Interviewer: What surface of the target does this nanobody cover?

Designer: A mostly helical face of a STAS/SEC14 domain-containing protein from Pseudomonadota, with hydrophobic side chains bordered by charged ones. Every structure and binding outcome here is computed, not measured.

Interviewer: The target sequence is: MDYQLTLVEKPGYLHAIATGSNSRETVALYLMQGLKECEARGCRRVLIESRLEGPRLPPWDTFEIASWHARLDQGIFDAIAYVDAKAPADMLDFVENVTSSRGLPLRVFPSAAAAEQWLASTLDEANAPPAMTGQNA

The starting nanobody is: QVQLVESGGGLVQAGGSLRLSCAASGSIFNIYVMGWYRQAPGKQRELVAAIMSTGMTVYADSVKGRFTISRDNAKNTVYLQMNSLKPGDTAVYYCNLLQKRGRRLGDYWGQGTQVTVSS

Computed backbone of the complex, before any changes:
Amino acid sequence: MDYQLTLVEKPGYLHAIATGSNSRETVALYLMQGLKECEARGCRRVLIESRLEGPRLPPWDTFEIASWHARLDQGIFDAIAYVDAKAPADMLDFVENVTSSRGLPLRVFPSAAAAEQWLASTLDEANAPPAMTGQNA
Amino acid sequence: QVQLVESGGGLVQAGGSLRLSCAASGSIFNIYVMGWYRQAPGKQRELVAAIMSTGMTVYADSVKGRFTISRDNAKNTVYLQMNSLKPGDTAVYYCNLLQKRGRRLGDYWGQGTQVTVSS
């Protein structure tokens, strides 16, 4: 298989880094492997960082994979940060929109540093008192 | 618990064909992916093919065009049609099933079936 997934356990989340060639097969597989590894560790907070080389997936493949994971991953994660510095911003927005509209706690970021800041902030919010957490419109 | 029963392995000459089957039984819920992995002596287990609940299929580059994965939803059975077999396809082939039960994933593996391709 033309990818490798590197897992780094961090305080409060798992950092999963994919390297190799970008394809429909490698993207589907590294995401599934990352999900299985998080489950095995009891980790509910993950930073997914793609460093795969090559063209990003066309919209049909992107939609299929994002939709499948939005259904599969529900209730398993408290926070998912996704980073792909090589992806166009509109592709990342599309991934976030597809997953978030289906209830997955996923946000996209331009860098691992930004993703880590968000993961730290969501841990703080999870520990906040549950007083007026609802936002009135 | 889920049990996976593999069949169809064996010895075949190079250029030949085999069809693997894997039937899932037990506490079956929402099956998200079924697939086949293989492990040759001294190598890491690698994906061969998988079929997702949406019908999307993925294949290792080394088997594309030669192997076909399919699924019978009514029987919770996945098949791997292996054509144009090469000695490099020799390995133990494992069935894998990933399902969701409530908030937990179930990741199940068969005991494996030997495929040997003679030159």
């Amino acid at each position: 298989m033309d990818y490798q997934l590197t897992l780094v356990e961090k305080p409060g989340y798992l950092h999963a880094i994919a390297t190799g060639s970008n394809s429909r097969e490698t993207v589907a597989l590294y995401l599934m492997q990352g999900l299985k590894e998080c489950e095995a560790r009891g980790c509910r907070r993950v930073l997914i960082e793609s460093r795969l080389e090559g063209p990003r997936l066309p919209p049909w493949d992107t939609f299929e994979i994002a939709s499948w994971h939005a259904r599969l991953d529900q209730g398993i994660f408290d926070a998912i940060a996704y980073v792909d510095a090589k992806a166009p911003a509109d592709m990342l927005d599309f991934v976030e929109n597809v997953t978030s509209s289906r209830g997955l706690p996923l946000r996209v970021f331009p860098s691992a540093a930004a993703a880590e800041q968000w993961l730290a902030s969501t841990l703080d919010e999870a520990n906040a008192p549950p007083a007026m957490t609802g936002q009135n419109a | 618990q889920v049990q996976l029963v593999e069949s169809g392995g064996g010895l075949v000459q190079a250029g030949g064909s085999l069809r693997l089957s894997c039937a899932a039984s037990g506490s079956i819920f929402n099956i998200y992916v079924m697939g086949w992995y293989r492990q040759a002596p001294g190598k890491q287990r690698e994906l061969v093919a998988a079929i997702m609940s949406t019908g999307m299929t993925v294949y290792a580059d080394s088997v594309k065009g030669r192997f076909t994965i399919s699924r019978d939803n009514a029987k919770n059975t996945v098949y791997l049609q292996m054509n144009s077999l090469k000695p490099g396809d020799t390995a133990v082939y494992y069935c894998n099933l990933l399902q969701k039960r409530g908030r937990r994933l179930g990741d199940y593996w068969g005991q494996g079936t030997q495929v040997t391709v003679s030159s």

Designer: Numbering is sequential along each chain, not an antibody scheme. Mutations are in the binder, and three-letter residues are the target's unless I say otherwise. Each step modifies the parent, the best design so far.

Interviewer: In CDR3, lysine 100 hydrogen-bonds to the Gln74 backbone. Would mutating it to tryptophan make binding worse or better?

Designer: Worse, by prediction, with no reliable pose. A rigid ring probably cannot reach the backbone as lysine's flexible amine does.

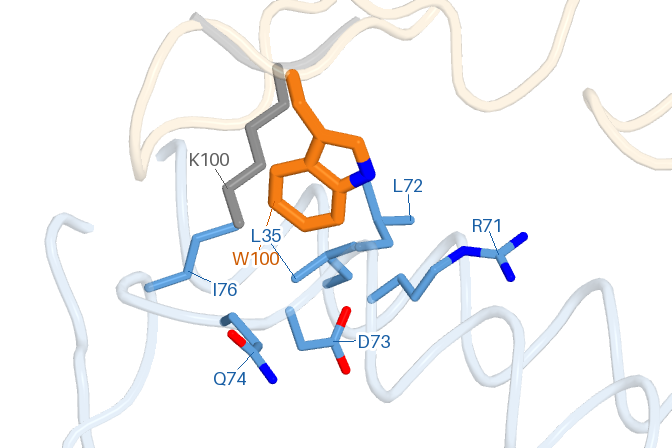
Lysine 100 to tryptophan, overlaid on the parent's pose near Leu72 and Gln74, with the old side chain gray, the new orange and target residues blue. Dashes in these pictures mark polar contacts in a single prediction; the text goes by what most predictions agree on, which may be fewer bonds.

Interviewer: Leucine 105, also in CDR3, lies against Leu35, Glu39 and Ile76. Should leucine 105 to tryptophan be avoided?

Designer: Yes, predicted binding drops, and the placement becomes uncertain. Tryptophan may be too bulky there.

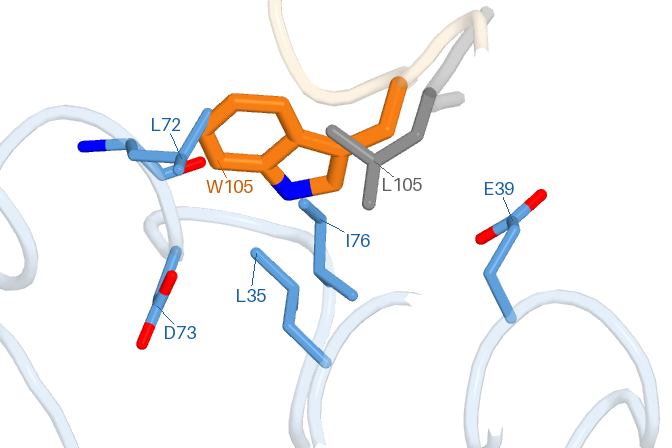
Leucine 105 to tryptophan, overlaid on the parent's pose near Leu35, Glu39 and Ile76.

Interviewer: Neighbouring arginine 104 only grazes Glu39. Does binding get worse or better with arginine 104 to tyrosine?

Designer: Most likely worse, and the model finds no convincing arrangement. So faint a contact explains little, though positive charge may help near Glu39.

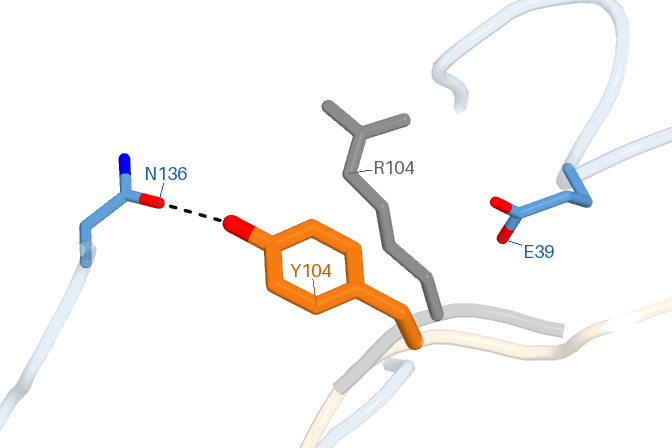
Arginine 104 to tyrosine, with Glu39 and Asn136.

Interviewer: Is complex formation favoured by valine 33 to isoleucine with lysine 100 to glutamate? That CDR1 valine touches Met32, and the lysine bonds to Gln74.

Designer: Disfavoured in the prediction, with no dependable pose. Glutamate cannot donate lysine's hydrogen bond, but either mutation could be responsible.

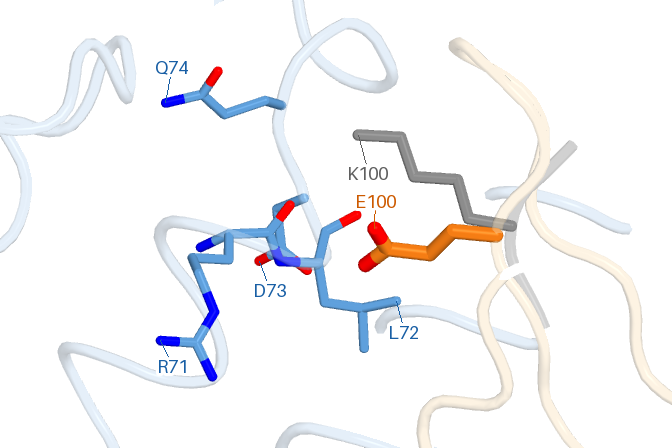
Lysine 100 to glutamate, overlaid on the parent's pose near Leu72 and Gln74.

Interviewer: Threonine 54 in CDR2 touches Trp68, and leucine 98 in CDR3 touches Met32 and Lys36. What would threonine 54 to isoleucine with leucine 98 to phenylalanine do?

Designer: Predicted binding is far better, making this the parent. Isoleucine adds Glu64 and phenylalanine adds Leu35. The binder's Met52 and Met56 reach Ala28, although a hydrogen bond to Arg24 and a salt bridge to Glu25 disappear. Fuller hydrophobic packing probably helps, but I cannot divide the credit.

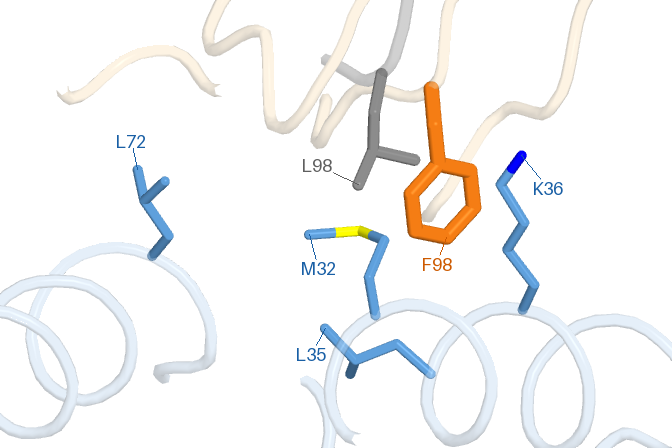
Leucine 98 to phenylalanine, with Met32, Leu35 and Lys36.

Interviewer: Should tyrosine 32 to glutamine with isoleucine 54 to valine be avoided? This CDR1 tyrosine contacts Trp68 and Leu72, bonding to the latter's backbone, while the isoleucine contacts Glu64 and Trp68.

Designer: Yes, modelled binding falls sharply, with no trustworthy pose. Both mutations plausibly strip packing from Trp68.

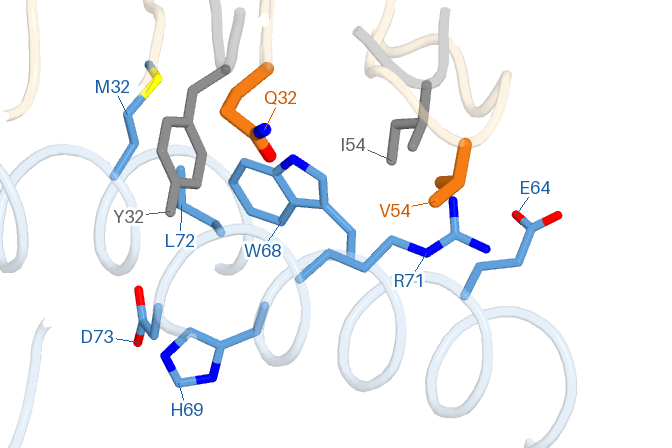
Tyrosine 32 to glutamine and isoleucine 54 to valine, with Glu64, Trp68 and Leu72.

Interviewer: Methionine 52 in CDR2 spans Ala28 and Trp68, and phenylalanine 98 meets Met32, Leu35 and Lys36. How does methionine 52 to lysine with phenylalanine 98 to leucine fare?

Designer: Far worse, most likely, and the docking is unresolved. Leucine 98 works in the starting model, so I suspect the charge placed among hydrophobic residues, though it isn't isolated.

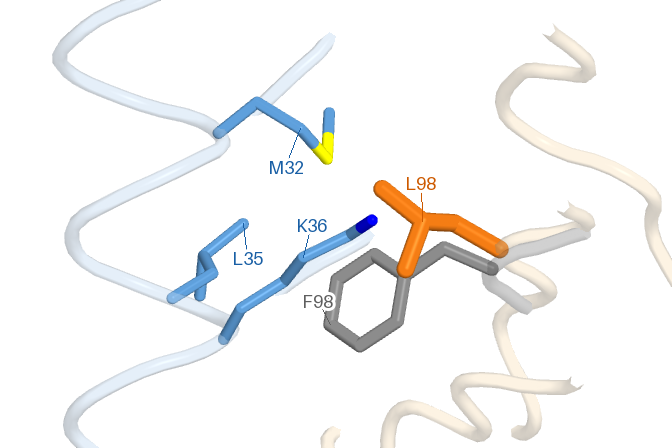
Phenylalanine 98 to leucine, overlaid on the parent's pose near Met32, Leu35 and Lys36.

Interviewer: Asparagine 96 hydrogen-bonds to Lys36, and leucine 105 now touches Glu39 and Ile76. Is the complex favoured by asparagine 96 to aspartate with leucine 105 to arginine?

Designer: Strongly disfavoured, the model says, with no settled pose. The charges look complementary to Lys36 and Glu39, but may not repay the loss of leucine's packing.

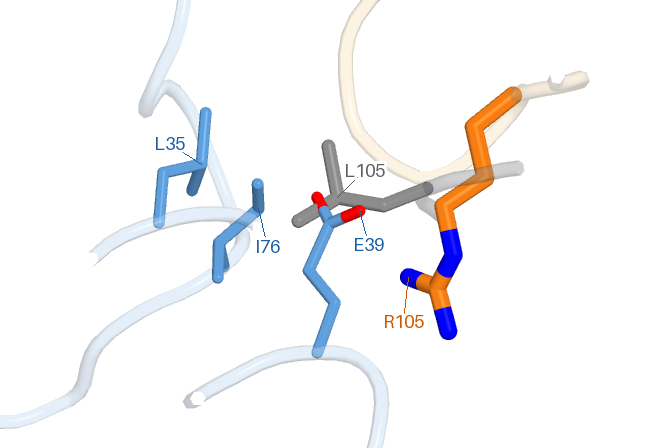
Leucine 105 to arginine, with Leu35, Glu39 and Ile76.

Interviewer: Would tyrosine 32 to valine with lysine 100 to proline help or hurt? The tyrosine holds Trp68 and Leu72, while the lysine bonds to the Leu72 and Gln74 backbones and touches Ile76.

Designer: It is predicted to hurt. Valine only brushes Trp68, and proline rests on Leu72 without those bonds. The binder's Ile31 picks up Trp68, Arg71 and Leu72, but its Ser53 loses a hydrogen bond to Trp68. The new packing apparently cannot compensate.

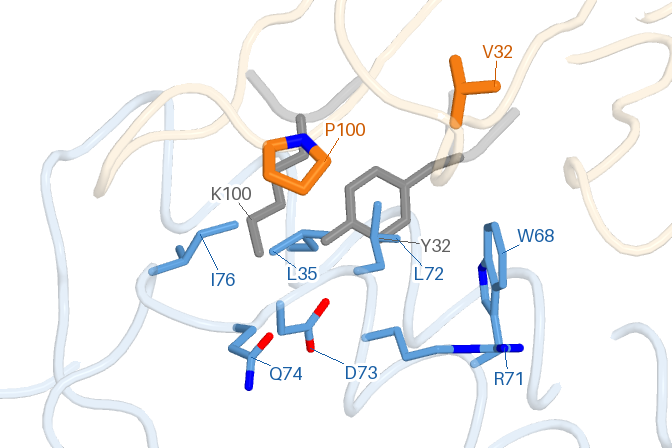
Lysine 100 to proline and tyrosine 32 to valine, with Trp68, Leu72 and Gln74.

Interviewer: Should asparagine 30 to phenylalanine with asparagine 96 to glutamine be avoided? The first, in CDR1, has no stable contact, and the second bonds to Lys36.

Designer: Yes, expected binding drops steeply. Neither new residue holds the target. CDR2 loses Ala28, while the earlier bonds to Arg24 and Glu25 return. Glutamine's extra length may spoil the Lys36 bond, though phenylalanine could also contribute.

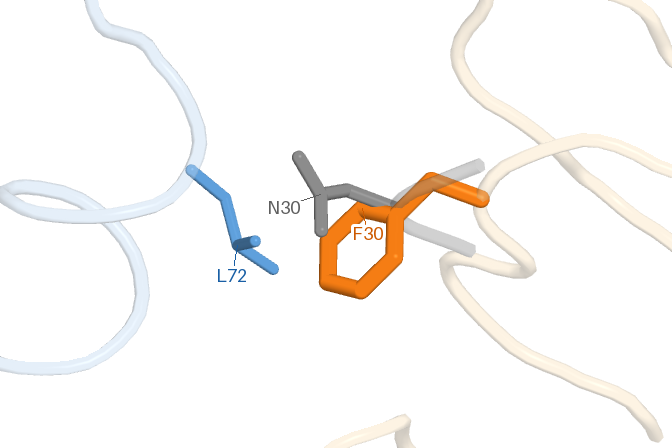
Asparagine 30 to phenylalanine, with Leu72.

Interviewer: Does binding get worse or better with isoleucine 54 to glycine, at the contact with Glu64 and Trp68?

Designer: Far worse, most likely, without a credible pose. Glycine offers no side chain to cover Trp68 and may loosen the loop.

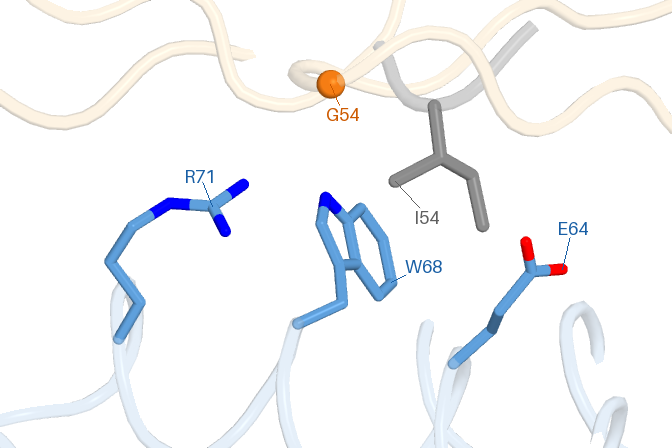
Isoleucine 54 to glycine, with Glu64, Trp68 and Arg71.

Interviewer: Is complex formation favoured by methionine 52 to phenylalanine, against Ala28 and Trp68?

Designer: Strongly favoured in the prediction, and it becomes the parent. The ring keeps both contacts and adds Leu29 and Met32, probably filling the hydrophobic space between the helices more completely.

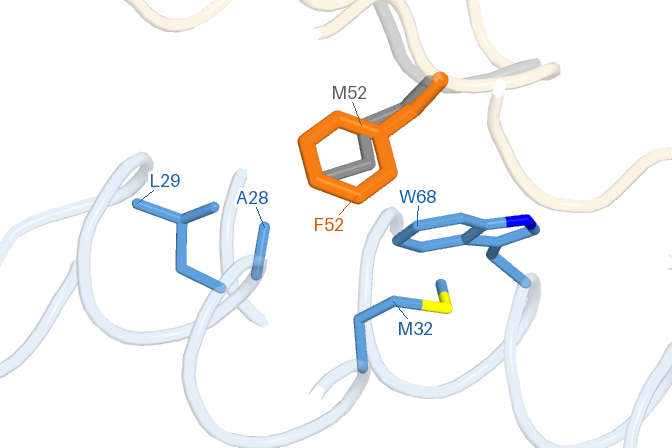
Methionine 52 to phenylalanine, with Ala28, Leu29, Met32 and Trp68.

Interviewer: Tyrosine 32 now contacts Met32, Leu35, Trp68 and Leu72 and bonds to Asp73. Leucine 105 contacts Leu35, Glu39 and Ile76. What would tyrosine 32 to lysine with leucine 105 to valine do?

Designer: Computed binding is much worse, and no clear pose emerges. Lysine puts charge in a greasy site and valine has less reach, so either could matter.

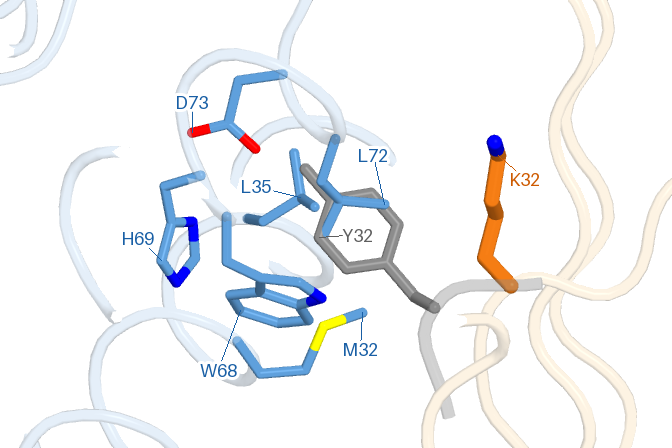
Tyrosine 32 to lysine, with Met32, Leu35, Trp68, Leu72 and Asp73.

Interviewer: Should methionine 56 to leucine with phenylalanine 98 to serine be avoided? The CDR2 methionine touches Arg24 and Ala28, and the phenylalanine touches Met32, Leu35 and Lys36.

Designer: No, predicted binding improves, and both carry into the parent. Leucine lies against Arg24 and Glu25, and serine hydrogen-bonds to Lys36. The binder's Tyr32 gains bonds to His69 and the Met32 backbone, while its Leu47 and Leu105 lose Leu29 and Ile76, respectively. Serine may leave room for the tyrosine to settle, but neither mutation is tested alone.

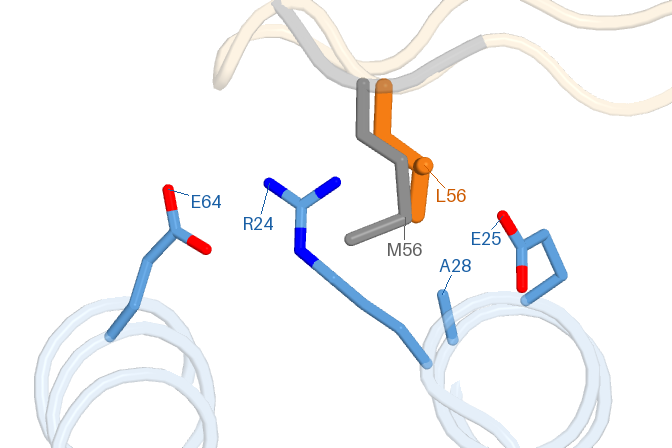
Methionine 56 to leucine, with Arg24, Glu25 and Ala28.

Interviewer: Phenylalanine 52 contacts Ala28, Met32 and Trp68. Leucine 105 contacts Leu35, Lys36 and Glu39, with a backbone bond to Glu39. Is binding worse or better with phenylalanine 52 to asparagine and leucine 105 to valine?

Designer: Most likely far worse, with no reliable placement. Both plausibly remove hydrophobic packing.

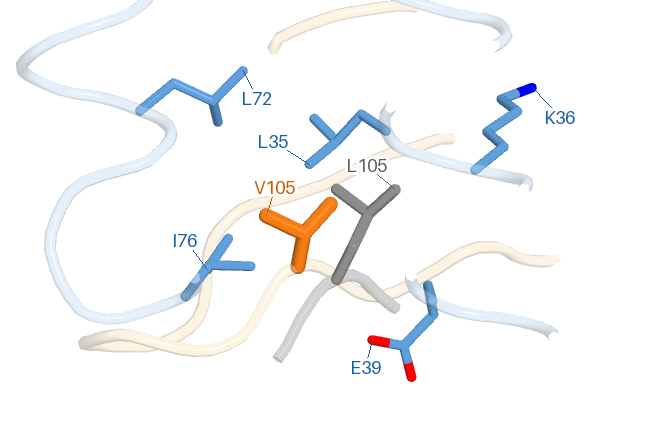
Leucine 105 to valine, overlaid on the parent's pose near Leu35, Lys36 and Glu39.

Interviewer: Which design comes out best?

Designer: The one with phenylalanine 52, isoleucine 54, leucine 56 and serine 98. Its interface is confidently modelled, and predicted binding is far better than at the start.

Its sequence is: QVQLVESGGGLVQAGGSLRLSCAASGSIFNIYVMGWYRQAPGKQRELVAAIFSIGLTVYADSVKGRFTISRDNAKNTVYLQMNSLKPGDTAVYYCNLSQKRGRRLGDYWGQGTQVTVSS

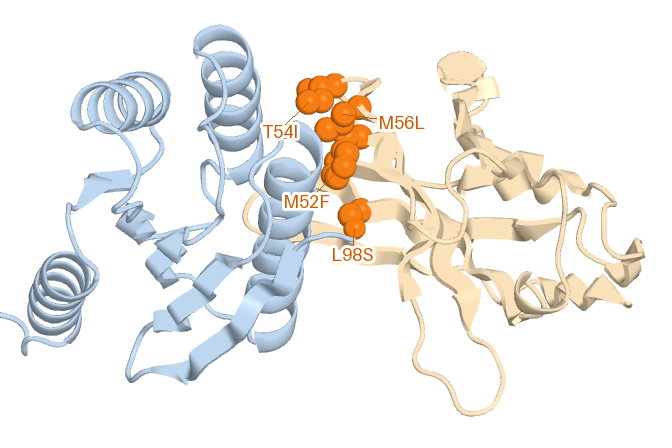
The final complex, with the target pale blue, the binder pale orange and side chains changed from the start as orange spheres.

Interviewer: So what does this target want from a binder?

Designer: The predictions favour hydrophobic cover for Ala28, Met32, Leu35, Trp68 and Leu72, built around the binder's Tyr32, Phe52, Ile54 and Leu105. The single mutations at 52 and 54 give the clearest evidence.

Around that core, they favour polar partners: the binder's Asn96, Ser98 and Asp107 for Lys36, its Arg104 for Glu39, and its Lys100 for the backbone around Leu72 and Gln74. Position 98 need not be large, at least alongside leucine 56.

They argue against glycine at 54 and aromatics at 100, 104 or 105. From paired mutations only, they also discourage shrinking or charging the side chains at 32, 52 and 105.